# Minibinder variants against 7-carboxy-7-deazaguanine synthase

Target, 7-carboxy-7-deazaguanine synthase (possibly a single domain): MPSWSRSRATGRGTSAWTGGEPLAQPNCLKLLEQLCDAGYEVSLETSGALDVSGVDGRVSKVVDLKTPGSGEVGRNLYANLDHLTPNDQVKFVICSREDYDWAVSKLIEYRLEQRAGEVLFSPSHGQVVPRELAEWIVADNLPVRFQLQLHKILWNDEPGH

Starting minibinder: QKKAYIEIFADLYVDEDEDGDPFAVVEVEVTYDEDGEERVRKYKVTVPVGEGWEALEQLAKLL

In silico complex, binder last:
Amino acid sequence: MPSWSRSRATGRGTSAWTGGEPLAQPNCLKLLEQLCDAGYEVSLETSGALDVSGVDGRVSKVVDLKTPGSGEVGRNLYANLDHLTPNDQVKFVICSREDYDWAVSKLIEYRLEQRAGEVLFSPSHGQVVPRELAEWIVADNLPVRFQLQLHKILWNDEPGH
Amino acid sequence: QKKAYIEIFADLYVDEDEDGDPFAVVEVEVTYDEDGEERVRKYKVTVPVGEGWEALEQLAKLL
């Protein structure tokens, strides 16, 4: 049974919608607009498989670009990259060195650092060593950020959860 | 202290100062519940380029 993603809102704080696919929910776009109207800083995390063009321009979009190692690379809707702004981010979850090389090729092919405000590489929990990914990024001088979900390391670091 | 941590994200990246010299940046965003209110705290630390991972580990120990 699908469930809505939790949205964080703290007045002028950050609001994020994560878990499940929020764009599949019937009232998602309206809720995002209402949060922005109320003065919240709003972000939306999305799988990248559904069209983002209808999302309110004030919403910071974090759009996944699925790697081959995810098994979902065929679901990417590359047309979404045409709707990125400096307020948006593209996120790769890296499962292996092969995924890293693939992600670098997409960074170059689509010039993602010019389309989005940030490009994020995150290690797939339990599949790639976080330090190694961070070191690859630095060694290659990539215009990306290494992002670690530290709560998964501190509280829930077992593979296959 | 009535804090319950919800989420902690850490970003590590390289930036340049006004002279073009590189340095590493670690940014941490902590989301926590305090007495029924969700709060966000942000931290930023700059270190020499090769020390970024160690800085991230040290910040994690303080949380």

All structures and outcomes were computed, not measured by experiment.

## A10L+L12N+E27V

A10L+L12N+E27V greatly weakened predicted binding relative to the starting design, the initial reference. The binder's first strand had paired with the target through backbone hydrogen bonds, Ala10 to target Leu148 and Leu12 to target Phe146. On its second strand, Glu27 had formed a salt bridge with target Arg145. The variant had no reliable pose; lost hydrophobic packing and lost charge were both plausible causes.

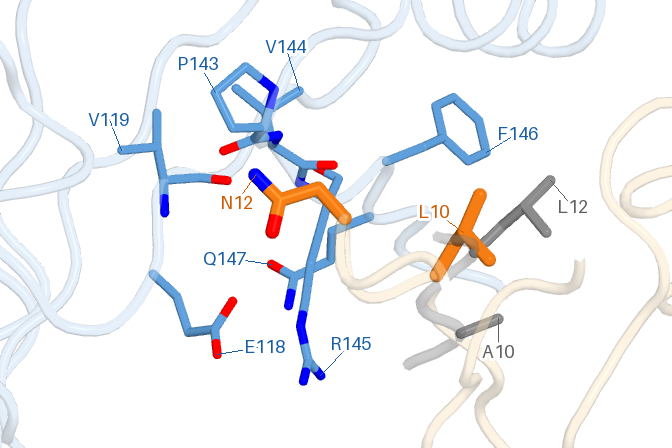
L12N and A10L overlaid on the reference pose near target Arg145, Phe146 and Gln147, with old side chains gray, new ones orange and target residues blue. Dashes in these pictures mark polar contacts in a single prediction; only those that persist from model to model count as bonds in the text.

## I8T+A10K

For I8T+A10K, predicted binding was far lower. Binder Ile8 had packed against target Leu150 and Trp155, and binder Ala10 against Leu150. Polar side chains probably suited this hydrophobic patch poorly, though no dependable pose emerged.

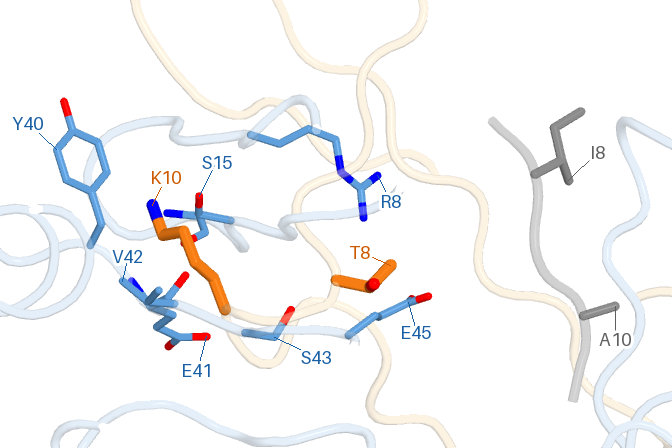
I8T and A10K overlaid on the reference pose, with target Arg8, Tyr40 and Glu41.

## F9Y+E27D+L63Q

One would expect F9Y+E27D+L63Q to bind much more weakly than the reference. Binder Phe9 had rested on target Gln147, Gln149 and His151, while terminal Leu63 only grazed the target. The shorter Asp27 might have struggled to reach target Arg145, but the pose was too uncertain to tell.

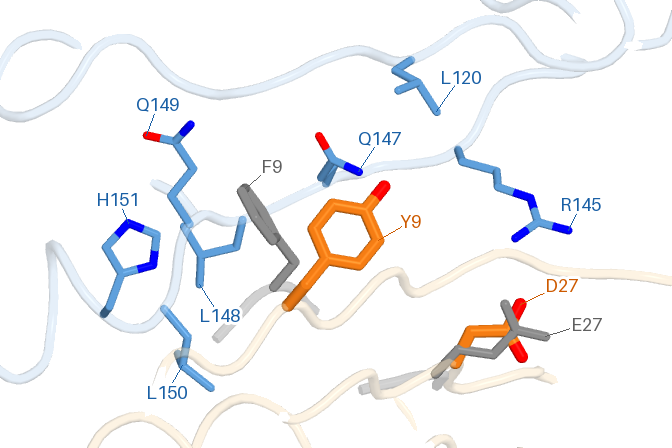
F9Y and E27D overlaid on the reference pose near target Arg145, Gln147 and Gln149.

## Y5M+A10Y+E38A

Engineered into the reference, Y5M+A10Y+E38A sharply loosened predicted binding. Binder Tyr5 had packed on target Trp155, and third-strand Glu38 on target Arg8. Tyrosine at position 10 may have crowded the paired strands, although no trustworthy pose showed this.

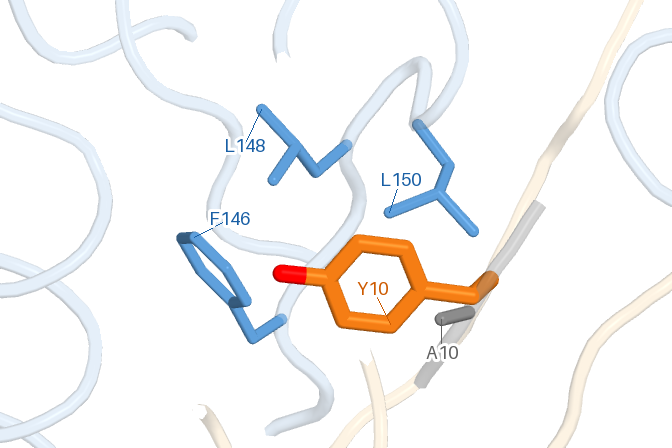
A10Y beside target Phe146, Leu148 and Leu150.

## I6W+L63V

With I6W+L63V, the modelled interaction was about as strong as before. Both binder positions were marginal: Trp6, like Ile6, only brushed target His151, and Val63 made no lasting contact. The pose shifted and added contacts with target Arg145 and Ala134, without clear benefit.

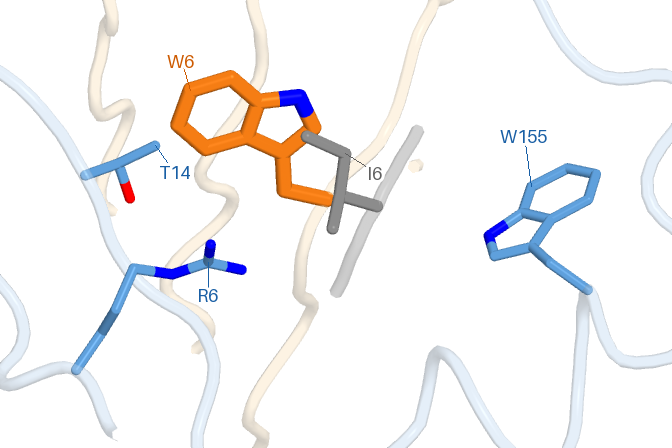
I6W near target Arg6, Thr14 and Trp155.

## P22R+K42F

P22R+K42F improved predicted binding and became the reference. Neither original residue had engaged the target consistently. Arg22, on the binder's second strand, now hydrogen-bonded to target Asn141, and Phe42, on the third, packed against target Ser7 and Arg8. The pose shifted, and the binder's helical Trp53 gained target Ala134. Either mutation could have helped by extending the interface.

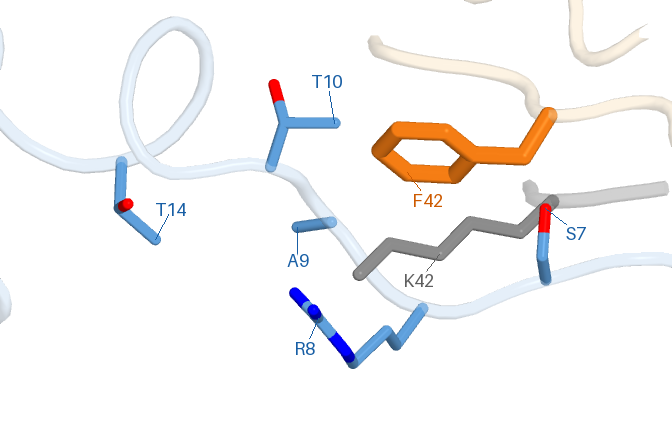
K42F beside target Ser7, Arg8 and Ala9.

## A4R+D11E+G52M

For A4R+D11E+G52M, predicted binding was higher, and all three were carried forward. Binder Arg4 reached target Gly160, and Met52 in the helix packed on target Val138, where alanine and glycine had made no regular contact. Binder Glu11 retained aspartate's salt bridge to target Arg145 and hydrogen bond to Gln147. The added contacts apparently outweighed packing lost at binder Phe9, Ala10 and Val14.

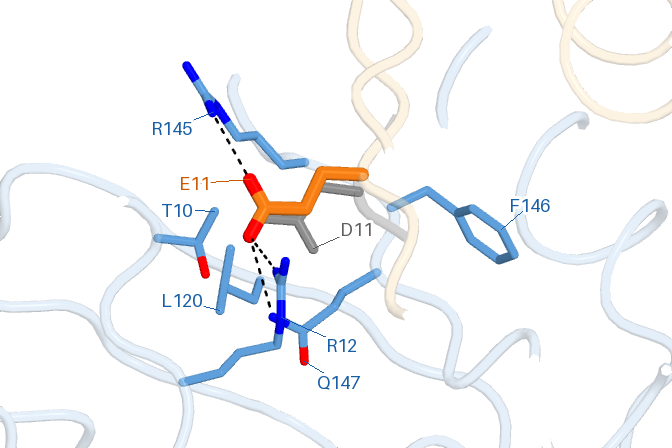
D11E beside target Arg145, Phe146 and Gln147.

## V14P+V28Q

One would expect V14P+V28Q to bind far more weakly than the reference. Binder Val14 had only skimmed target Val138, and Val28 had no stable contact, so lost contacts explained little. No credible pose remained. Proline, lacking a backbone NH, may have distorted the first strand.

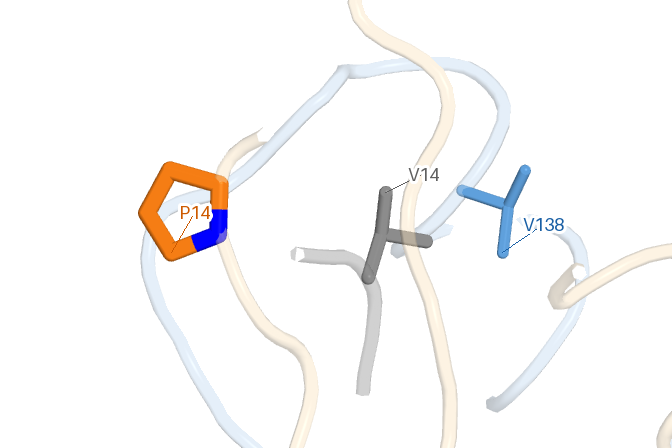
V14P overlaid on the reference pose near target Val138.

## E11I+E38D+L56V

Introduced into the reference, E11I+E38D+L56V loosened predicted binding. Binder Ile11 packed on target Arg145 and Gln147 but could not supply glutamate's salt bridge or hydrogen bond, the likeliest cost. Binder Tyr13 also lost its hydrogen bond to Arg145. Binder position 38 stayed out of contact, and position 56 in the helix remained peripheral.

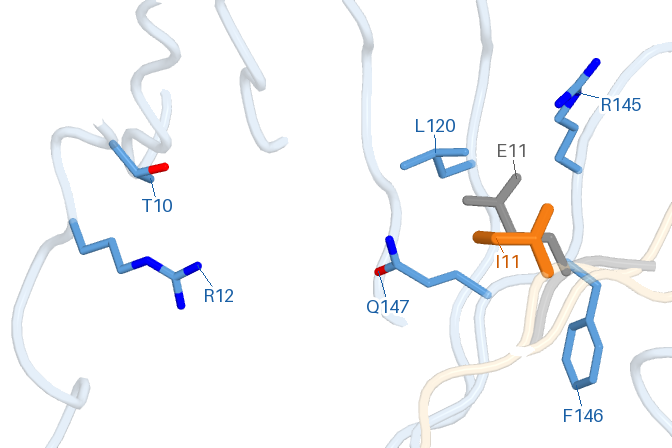
E11I beside target Arg145 and Gln147.

## A10L+Y13W+A60W

Due to A10L+Y13W+A60W, the modelled interaction was undermined. Binder Leu10 kept the backbone bond to target Leu148 and added packing on Phe146, while Trp60 in the helix packed on target Leu150 and Leu154. However, binder Trp13 lacked tyrosine's hydrogen bond to target Arg145. The pose shifted, binder Trp53 lost target Pro130 and Phe146, and binder Tyr5 lost a backbone bond to target His161. The extra bulk seemingly displaced existing contacts.

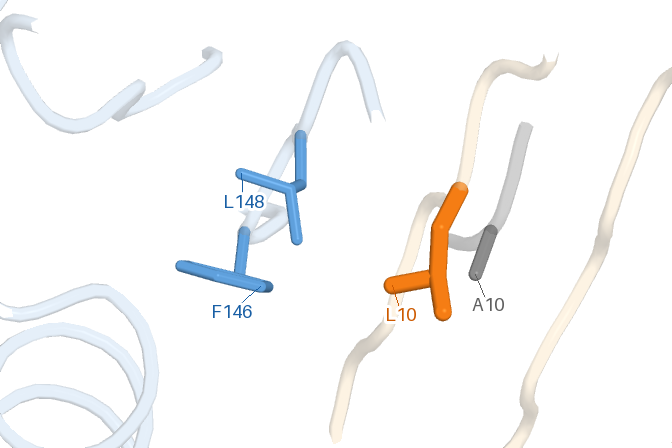
A10L beside target Phe146 and Leu148.

## L12N+E29T+E38D

L12N+E29T+E38D greatly weakened predicted binding, leaving no reliable pose. Binder Glu29 had only brushed target Ser7 and Ala9, and Glu38 had no persistent contact. That pointed to binder Leu12, whose packing on target Phe146 a polar asparagine would reproduce poorly. Both variants containing L12N fared badly, though neither isolated it.

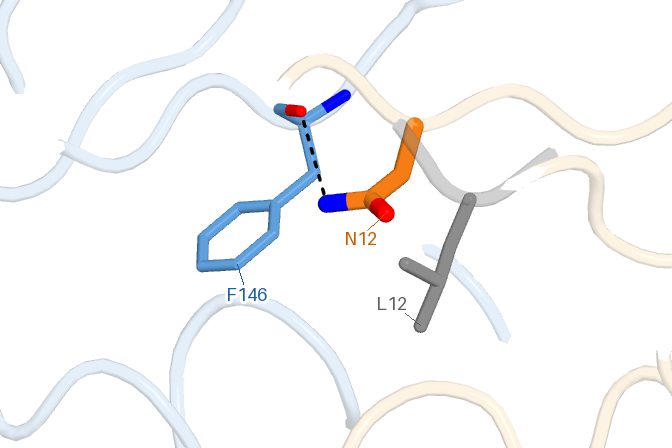
L12N beside target Phe146.

## E27N+L56I

For E27N+L56I, predicted binding was lower. Neutral Asn27 on the binder hardly reached target Arg145, so the salt bridge disappeared, along with binder Tyr13's hydrogen bond to that arginine. Binder Ile56 was as peripheral as leucine had been, making the lost charge the more probable cause.

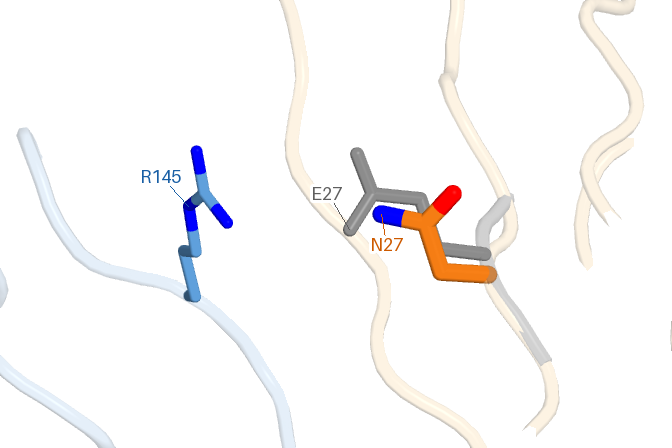
E27N beside target Arg145.

## Y5T+E7H+I8Y

One would expect Y5T+E7H+I8Y to bind much more weakly than the reference. Binder Thr5 still touched target Trp155 but lost both packing and backbone bonding to His161. Binder His7 packed on target His151 as glutamate had. Binder Tyr8 held on to target Leu150 but lost His151 and Trp155, and the pose shifted. Its ring may have been too large, loosening this end of the strand.

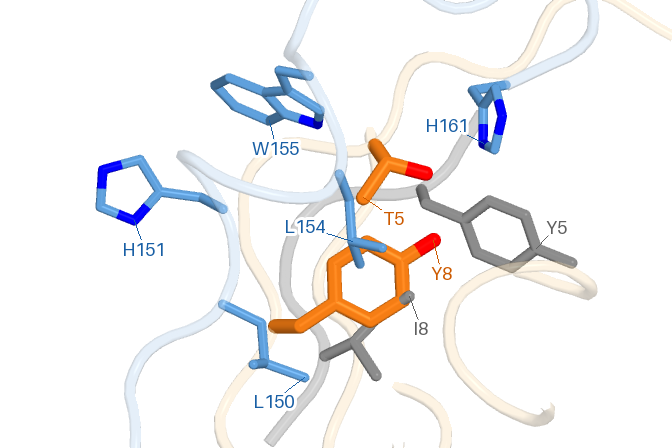
I8Y and Y5T near target Leu150, His151, Trp155 and His161.

## I8V+F9I+L12I

Built into the reference, I8V+F9I+L12I tightened predicted binding and was carried forward. Binder Val8 and Ile12 preserved their predecessors' contacts. Binder Ile9 packed on target Gln147 and Gln149, where phenylalanine had touched Arg12 and Gln149. Elsewhere, binder Val49 gained target Val138 and Met52 gained Glu135, although Tyr13 lost its hydrogen bond to target Arg145. All three new residues were β-branched and hydrophobic, so they may have stabilized the pairing strand while maintaining its packing.

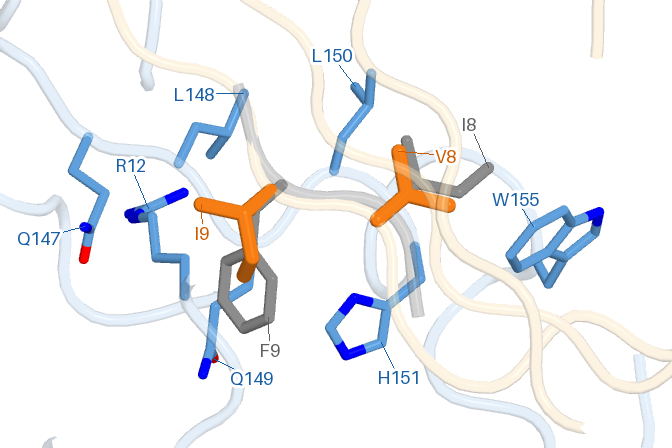
I8V and F9I near target Gln147, Gln149, Leu150 and Trp155.

## K2N+G50E

With K2N+G50E, the modelled interaction was essentially undisturbed. Both positions lay in binder loops and had no sustained target contact before or after.

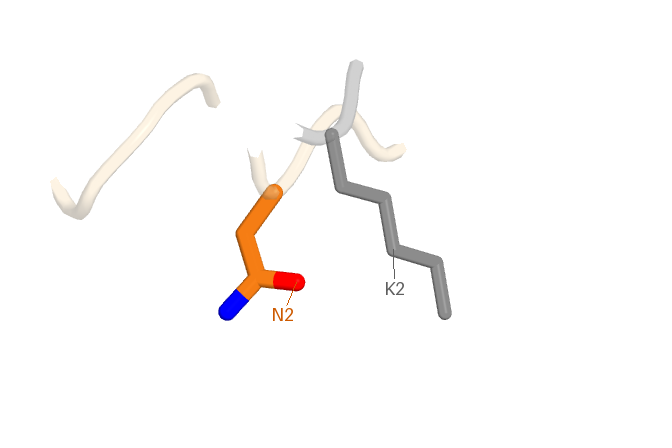
K2N, with no target residue near enough to draw.

## V28Q+R41E+L63V

V28Q+R41E+L63V left predicted binding roughly unchanged. Binder Gln28 just grazed target Leu150, position 41 stayed out of contact, and binder Val63 brushed target Leu154 and Trp155. Tolerance of V28Q here suggested that proline had been the main problem in V14P+V28Q.

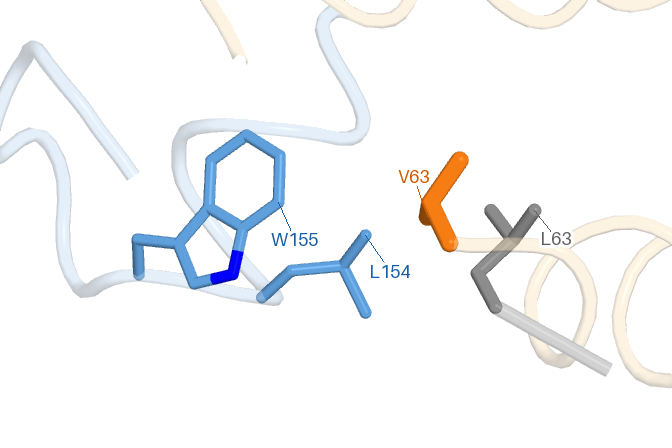
L63V near target Leu154 and Trp155.

## The resulting design

The best design was the I8V+F9I+L12I variant, which also carried P22R+K42F and A4R+D11E+G52M. It had a confidently modelled interface and far better predicted binding than the start.

Final sequence: QKKRYIEVIAEIYVDEDEDGDRFAVVEVEVTYDEDGEERVRFYKVTVPVGEMWEALEQLAKLL

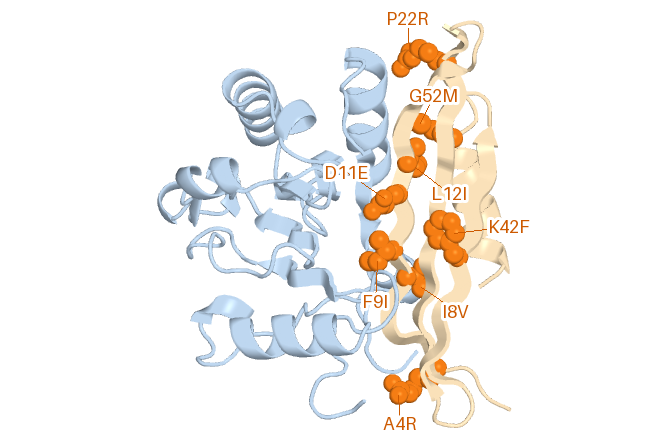
The final complex, with the target pale blue, the binder pale orange and side chains differing from the start as orange spheres.

## What the predictions favored

The predictions favored a binder strand paired with the target's Phe146–His151 stretch through backbone bonds at binder positions 8, 10 and 12. Compact hydrophobic side chains suited it: valine or isoleucine at 8 against target Leu150 and Trp155, isoleucine at 9, alanine at 10, and isoleucine or leucine at 12 against target Phe146. Binder Tyr5 secured one end against target Trp155 and His161.

Target Arg145 favored acidic partners: glutamate or aspartate at binder position 11 and glutamate at 27, with Tyr13 packed alongside. Binder Met52 and Trp53 covered the target helix between Pro130 and Val138, and binder Glu54 paired with target Arg131. At the margins, binder Arg22 bonded to target Asn141, and Glu29 formed salt bridges with target Arg8 and Arg12. Binder Arg4 and Phe42 were not among the final contacts, leaving their value uncertain.

Since mutations always came in groups, individual effects remained inferences. The predictions argued against polar residues at binder positions 8 and 12, larger side chains at 10, proline at 14, and loss of charge at 11 or 27. Changes at 2, 6, 28, 41, 50 and 63 could be tolerated but brought no evident gain.